Q: What is the target, and where is the site?

A: It is a head-tail connector protein from Bacillaceae, and the site is a largely helical surface with adjoining loops. Every structure here is predicted, and every verdict on binding is computed from those models rather than measured.

Q: The target sequence is: MIKITELDIAFVKNYLRVDFEEDDLFIDMLITASQGFIQTYLNQKFTDFEEVPDELTIPALTLIAHWYENREIKTDRGAHEILYSFSGILDMHRLWQGGAILI

The starting binder, a nanobody numbered sequentially along its chain, is: EVQLVESGGGVVQPGGSLRLSCAASGFTISDYNGYWYRQAAGIERELIAAIKTNGRTLYVDSVKGRFTISRDNSENTMYLQMNSLRAEDTGLYYCARIPSPDEYYGYEARIIWGQGTLVTVSS

Folding the sequences together gives this model.
């Protein structure tokens, strides 16, 4: 499995089944956005890992596909549902910040 | 405060050149991919160029070979050199950056924009 840090335009275009070049710049931007969104969820940077987990790639591709279909990078209900669908895997790599919920 | 301020727009004849500047404050420009967009009247904002943290550049076909994105890390500034300008290049030009993980508000990802600089190409 290609790692989330190794995603490139060619791989993502193949995943999306896009065979034209007009969206290449947008797809590159989506790769960056997906990486940022996953790092936010994990409360960690990829550089914080000794080895970047392979499990991060599919959630990122799913976000990219969602944003590509909507022609917009937006944290909407769909993006939240994607993270929730993968939370069982993603939470294994999550760093808790700020201690417990302060209630 | 994270800010982007565009400058360098103006009126130019077809075939002319302009250099746009995007001054960054509140962050180090070389740590992020930088982007240029433009917006003509009645059209949605169009992503036209990117410079990646590793220095690679990408362009849409309509500007490839005419526009060059670059940055000067010592000035914390990104540039768009526009050559061989055409009437269809007229529009408001914005620089942009994707927010870092720290800047997501309630999981909302918002592109960080400058205020824009106007480029008018007219004979």
């Amino acid at each position: 499995m290609i790692k989330i840090t190794e995603l490139d335009i060619a791989f993502v275009k193949n995943y999306l089944r896009v065979d034209f070049e007009e969206d290449d710049l947008f797809i590159d931007m989506l790769i960056t956005a997906s990486q940022g969104f996953i790092q936010t969820y994990l409360n960690q940077k990829f550089t914080d890992f000794e080895e970047v987990p392979d499990e991060l790639t599919i959630p990122a591709l799913t976000l990219i596909a969602h944003w590509y279909e909507n022609r917009e990078i937006k944290t909407d209900r769909g993006a939240h549902e994607i993270l929730y669908s993968f939370s069982g895997i993603l939470d294994m790599h999550r760093l808790w910040q700020g201690g417990a919920i302060l209630i | 405060e994270v800010q982007l301020v565009e400058s360098g727009g103006g009126v130019v004849q077809p075939g002319g050149s302009l250099r746009l500047s995007c001054a960054a404050s509140g962050f180090t420009i070389s740590d992020y991919n930088g982007y240029w967009y433009r917006q003509a009247a009645g059209i949605e904002r169009e992503l036209i160029a990117a410079i990646k943290t590793n220095g690679r550049t990408l362009y849409v076909d309509s500007v490839k070979g005419r526009f060059t994105i670059s940055r000067d890390n010592s000035e914390n500034t990104m540039y768009l050199q526009m050559n061989s300008l055409r009437a269809e290049d007229t529009g408001l030009y914005y620089c942009a950056r994707i927010p870092s993980p720290d800047e997501y508000y309630g999981y909302e990802a918002r592109i960080i924009w400058g205020q824009g600089t106007l480029v008018t190409v007219s004979s």

The first step changes Ile98 to His and Pro101 to Ser in the binder's CDR3. What happens?

A: Ile98 rests on target Met29 and Thr32, and Pro101 on target Gln39. The predicted effect is negative, and no reliable pose emerges. Polar histidine may suit the methionine poorly, though either substitution could be responsible.

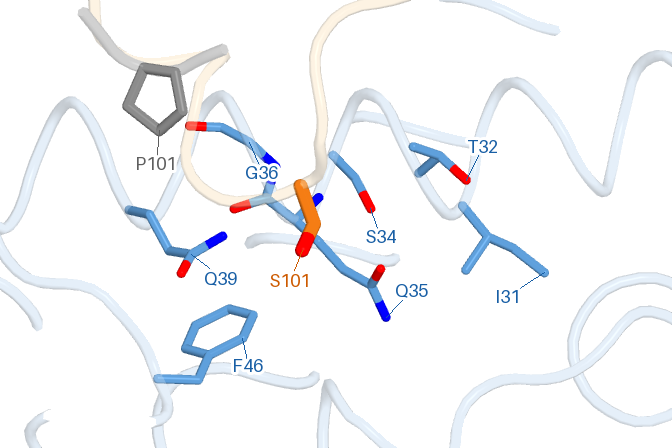
Pro101 to Ser is overlaid on the earlier pose near target Gln39, with the old side chain gray, the new orange and the target blue. Dashes in these pictures mark polar contacts in a single prediction; the discussion ignores those that don't recur across predictions.

Q: What about Asn33 to Trp and Tyr35 to Phe in CDR1?

A: Asn33 grazes target Thr32, while Tyr35 lies against target Met29. This pair has a negative predicted effect and leaves the placement uncertain. Tryptophan may be too bulky here.

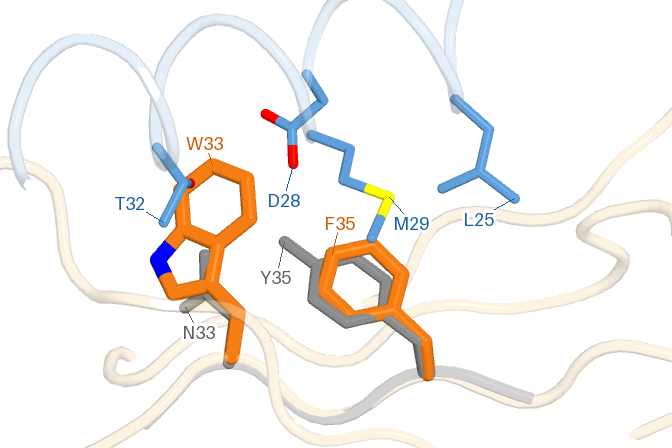
Asn33 to Trp and Tyr35 to Phe are overlaid near target Met29 and Thr32.

Q: And Ile98 to Leu with Tyr107 to Asn, in CDR3?

A: Ile98 touches target Met29 and Thr32; Tyr107 touches target Phe37 and His80. The predicted effect is positive, making this the current lead. Leu98 adds target Ala33, Asn107 makes a backbone hydrogen bond to target Thr75, and binder Tyr104 also reaches that threonine. Leucine's branching may fit the helix better, but neither substitution is isolated.

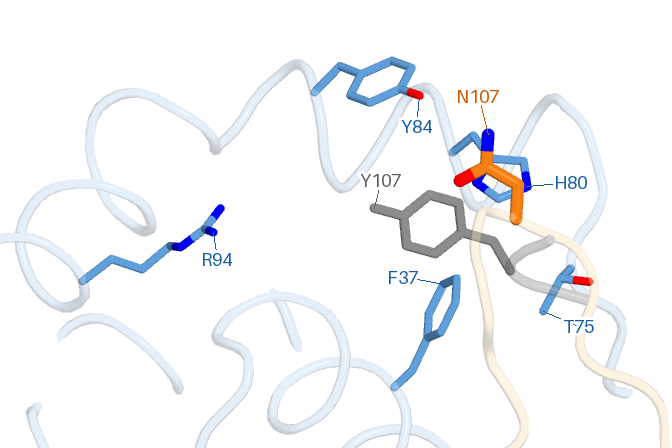
Tyr107 to Asn is shown with target Phe37, Thr75 and His80.

Q: From that lead, how do Asn33 to Leu and Tyr104 to Val fare?

A: Asn33 now hydrogen-bonds to target Thr32, and Tyr104 in CDR3 covers target Phe37, Thr40 and Thr75. The prediction is strongly negative, with no dependable pose. Losing a hydrogen bond and a broad aromatic surface could explain it.

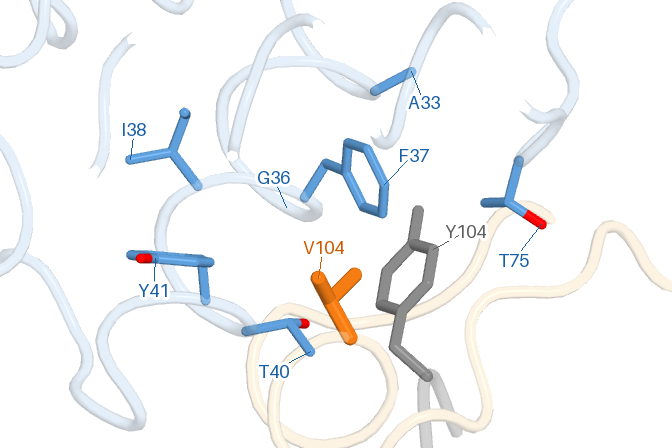
Tyr104 to Val is overlaid near target Phe37, Thr40 and Thr75.

Q: What does Ala109 to Arg do alone?

A: This CDR3 alanine nestles against target Thr75 and hydrogen-bonds to it through the backbone. Its replacement has a strongly negative predicted effect. The pose becomes uncertain, perhaps because a long, charged side chain fits badly among nearby nonpolar groups.

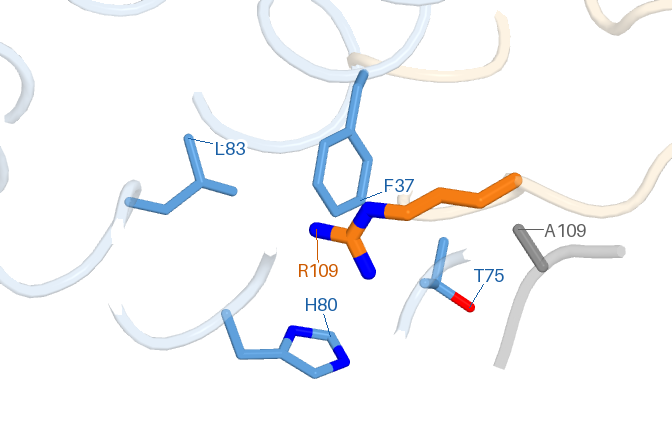
Ala109 to Arg is overlaid near target Phe37, Thr75 and Leu83.

Q: Suppose CDR3 takes Leu98 to Phe and Ile111 to Phe?

A: Leu98 sits on target Met29, Thr32 and Ala33, while Ile111 only brushes that methionine. The predicted effect is strongly negative, and the binder has no clear placement. The rigid rings may crowd the helix.

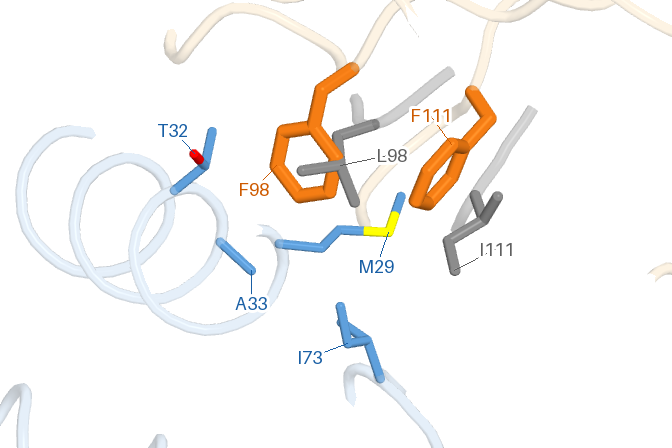
Leu98 to Phe and Ile111 to Phe appear with target Met29, Ala33 and Ile73.

Q: And Leu98 to Phe paired with Leu58 to Arg in CDR2?

A: Leu58 contacts target Leu25 and Asp28, and Leu98 has the same helix partners. Again the prediction is strongly negative, without a trustworthy pose. Phe98 is common to both steps, which casts suspicion on it without clearing Arg58.

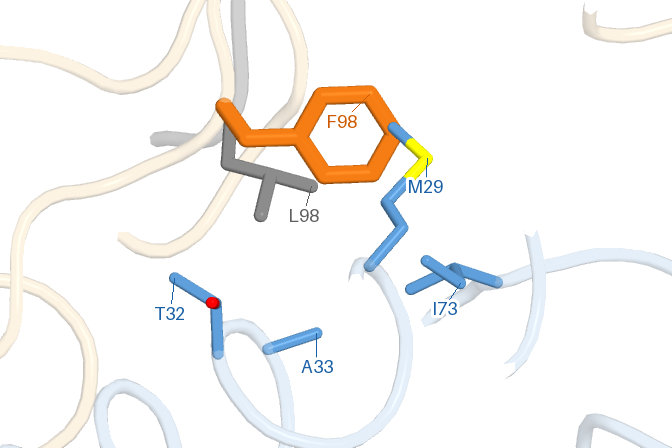
Leu98 to Phe is overlaid near target Met29, Thr32 and Ala33.

Q: What follows from Pro101 to Leu and Asn107 to Tyr?

A: Pro101 leans on target Thr40 with a backbone hydrogen bond, and Asn107 has its bond to target Thr75. The predicted effect is positive, so both substitutions enter the current lead. Leu101 spreads over target Phe37, Thr40, Tyr41 and Leu83, while the restored Tyr107 has no stable partner. Binder Leu98 and Pro99 gain target Ile73, although binder Tyr104 loses contacts. Broader nonpolar packing is a plausible reason.

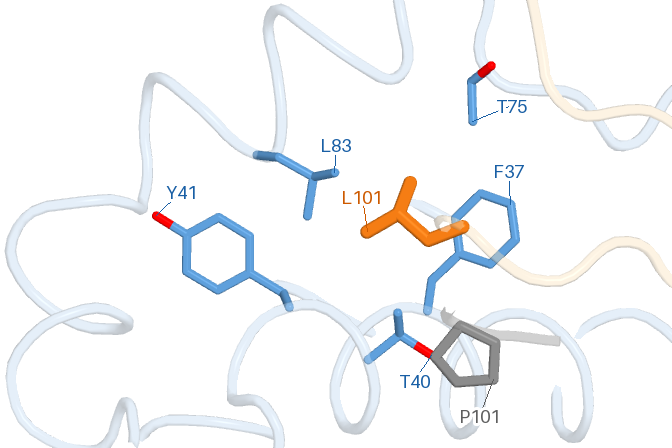
Pro101 to Leu is shown in the new pose with target Phe37, Thr40, Tyr41 and Leu83.

Q: How about Leu58 to Trp and Ile111 to Leu?

A: Leu58 meets target Leu25 and Asp28, and Ile111 now meets target Ile73. A strongly negative effect is predicted, with the pose unresolved. Tryptophan may overfill the space that leucine occupies.

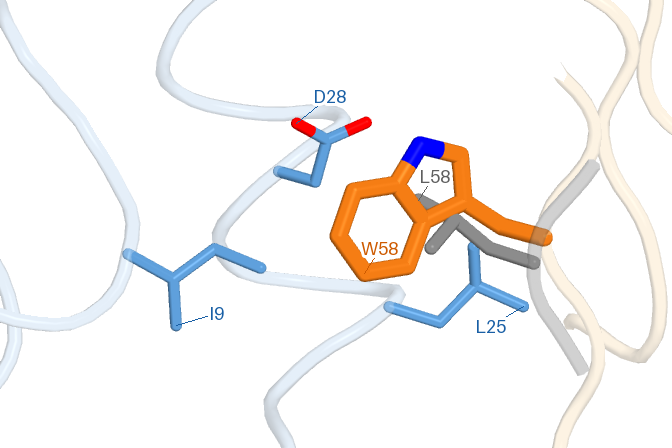
Leu58 to Trp appears with target Ile9, Leu25 and Asp28.

Q: What of Arg110 to Glu, a charge reversal in CDR3?

A: Arg110 only skims target Ile73 and Lys74. The predicted effect is negative. Glu110 finds no lasting contact, and binder Pro99 loses target Ile73 while binder Tyr104 regains target Thr75. This suggests an indirect influence through loop shape.

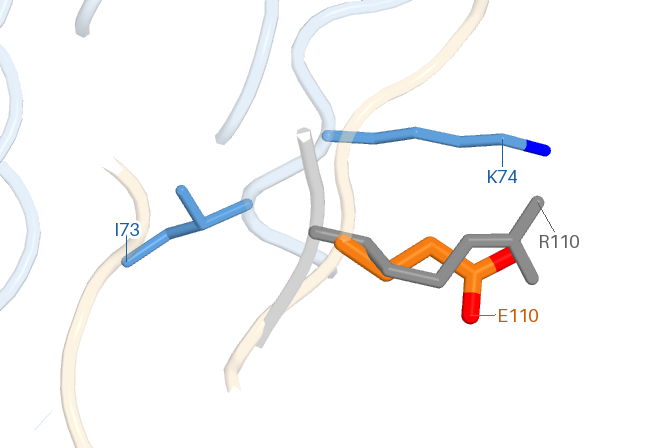
Arg110 to Glu is shown beside target Ile73 and Lys74.

Q: And Leu98 to Met with Asp102 to Asn, both in CDR3?

A: Leu98 touches target Met29, Thr32, Ala33 and Ile73; Asp102 touches target Thr40. The prediction comes out strongly negative. The pose shifts, Met98 loses target Thr32, and Asn102 has no steady partner. Binder Pro99 and Leu101 leave target Phe37 as binder Tyr104 moves onto it, so the loop may be less well seated.

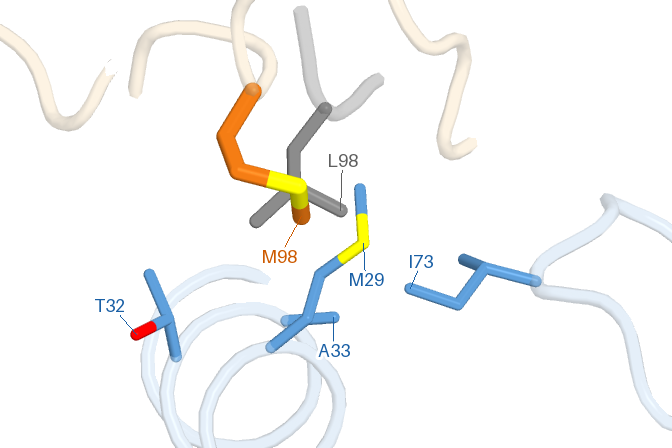
Leu98 to Met appears with target Met29, Thr32, Ala33 and Ile73.

Q: What do Asp102 to Gly and Glu108 to Arg do in that loop?

A: Asp102 rests on target Thr40, and Glu108 forms a salt bridge with target Lys74. Their predicted effect is negative. In a shifted pose, Gly102 has no stable contact and Arg108 merely grazes target Thr75. Losing the charge pair may contribute.

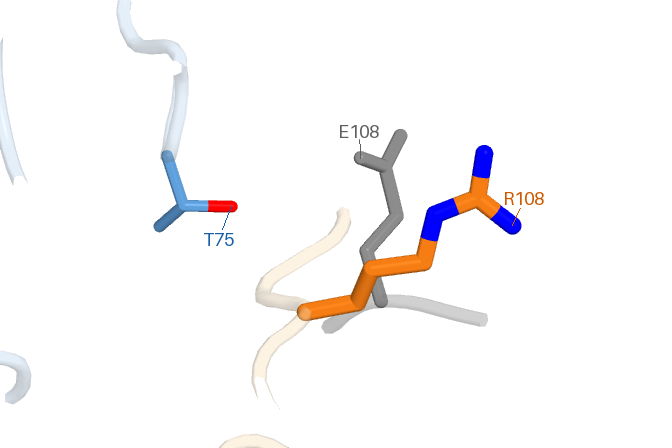
Glu108 to Arg is shown in the new pose near target Thr75.

Q: How does Ala109 to Leu compare?

A: Ala109 lies against target Thr75, held by backbone hydrogen bonds. Here the predicted effect is positive, and Leu109 joins the current lead. It keeps a backbone bond to that threonine and reaches target Trp67 and Ile73, probably burying nonpolar surface that alanine cannot. The pose shifts, bringing binder Leu101 onto target Gln39.

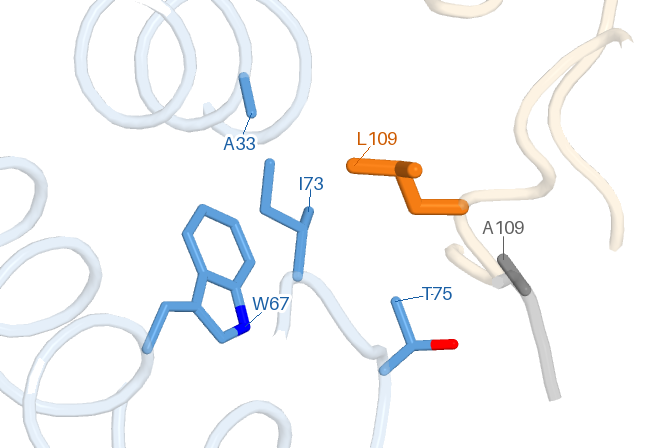
Ala109 to Leu appears with target Trp67, Ile73 and Thr75.

Q: What about Leu101 to Glu and Tyr104 to Leu?

A: Leu101 now contacts target Gln39, Thr40 and Lys45. Tyr104 covers target Phe37 and Thr40 and hydrogen-bonds to the Phe37 backbone. The pair is negative in the predictions. Glu101 gains a salt bridge with target Lys45, and Leu104 keeps the packing but loses the hydrogen bond, a loss that may outweigh the gain.

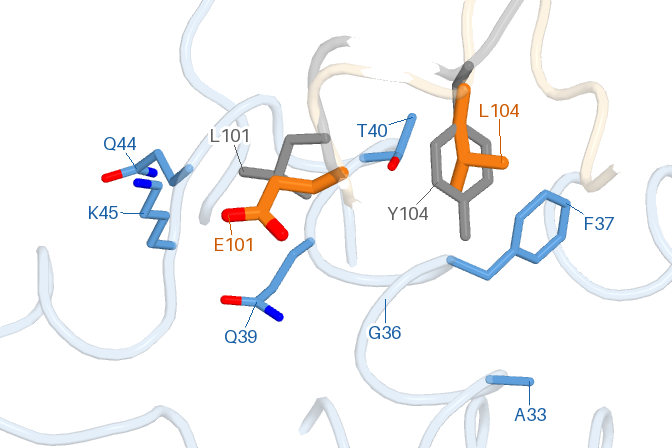
Leu101 to Glu and Tyr104 to Leu appear with target Phe37, Thr40 and Lys45.

Q: And Tyr35 to Leu by itself?

A: Tyr35 presses against target Met29. The predicted effect is strongly negative, leaving no credible pose. Aromatic rings pack well against methionine, and leucine probably cannot replace that flat face.

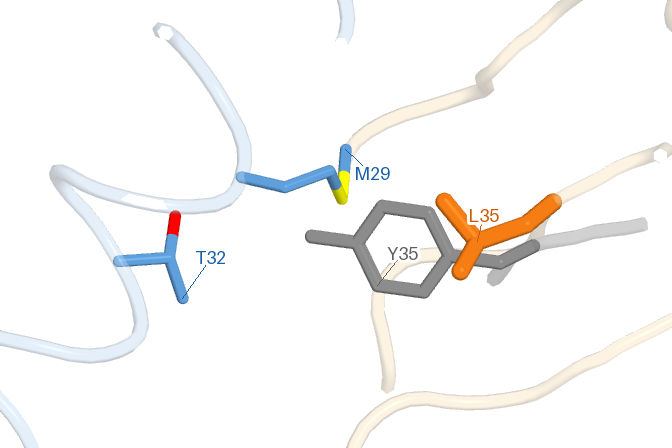
Tyr35 to Leu is shown with target Met29 and Thr32.

Q: What comes of Glu108 to Gln and Leu109 to Ser?

A: Glu108 now barely reaches target Thr75, while Leu109 bonds to it and contacts target Trp67 and Ile73. This step's predicted effect is strongly negative, and the placement is uncertain. Small, polar serine likely forfeits the nonpolar packing, though Gln108 may share the blame.

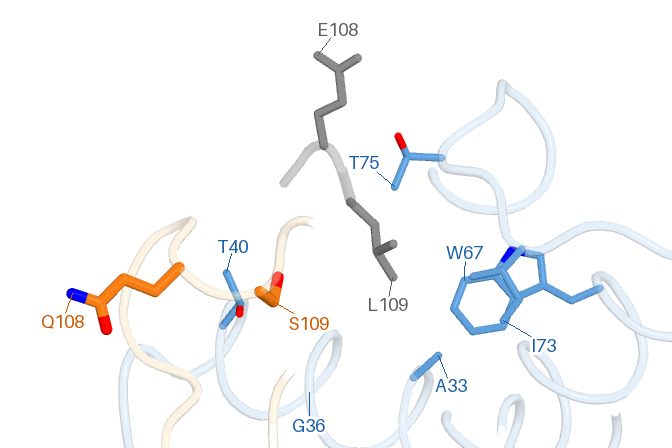
Glu108 to Gln and Leu109 to Ser are overlaid near target Trp67, Ile73 and Thr75.

Q: And Leu101 to Met with Tyr104 to Pro?

A: Leu101 lies along target Gln39, Thr40 and Lys45, and Tyr104 holds target Phe37 and Thr40. The predicted effect is negative. Met101 adds target Asn43 and Gln44, but Pro104 makes no lasting contact. The missing ring and hydroxyl are a plausible cause.

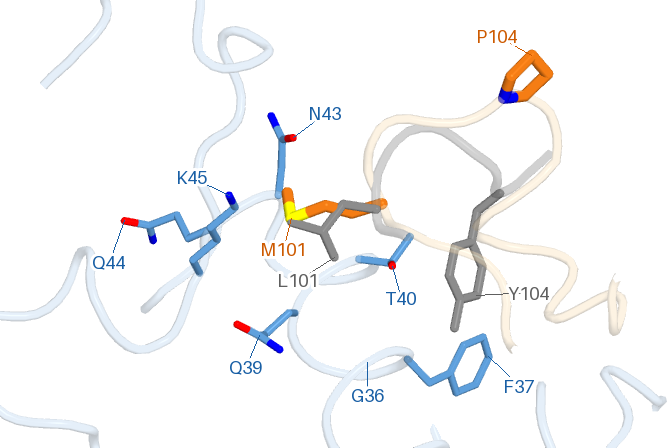
Leu101 to Met and Tyr104 to Pro appear with target Phe37, Thr40 and Gln44.

Q: Which design ranks best overall?

A: The one carrying Ile98 to Leu, Pro101 to Leu and Ala109 to Leu. Their combined predicted effect is strongly positive against the start, and the interface is modelled with confidence.

Its sequence is: EVQLVESGGGVVQPGGSLRLSCAASGFTISDYNGYWYRQAAGIERELIAAIKTNGRTLYVDSVKGRFTISRDNSENTMYLQMNSLRAEDTGLYYCARLPSLDEYYGYELRIIWGQGTLVTVSS

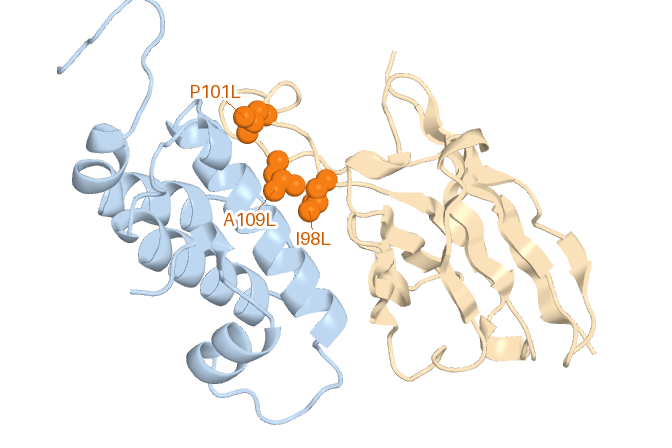
The whole complex shows the target in pale blue, the binder in pale orange and the substituted side chains as orange spheres.

Q: So what does this target want from a binder?

A: The predictions favor nonpolar cover around target Leu25 and Met29, supplied by binder Tyr35, Leu58 and Leu98 with framework Tyr37 and Leu47. Alongside, binder Asn33 hydrogen-bonds to target Thr32, and binder Lys52 pairs with target Asp28.

In CDR3, they favor leucine at 109 against target Trp67 and Ile73, leucine at 101 near target Thr40, and tyrosine at 104 on target Phe37. Binder Tyr107 adds packing on target Tyr41 and a hydrogen bond to target Arg94.

Single substitutions argue against leucine at binder position 35, arginine at 109 and glutamate at 110. Paired ones suggest, less firmly, avoiding bulky residues at 33 and 58, rings or methionine at 98, serine at 109, and the loss of Tyr104.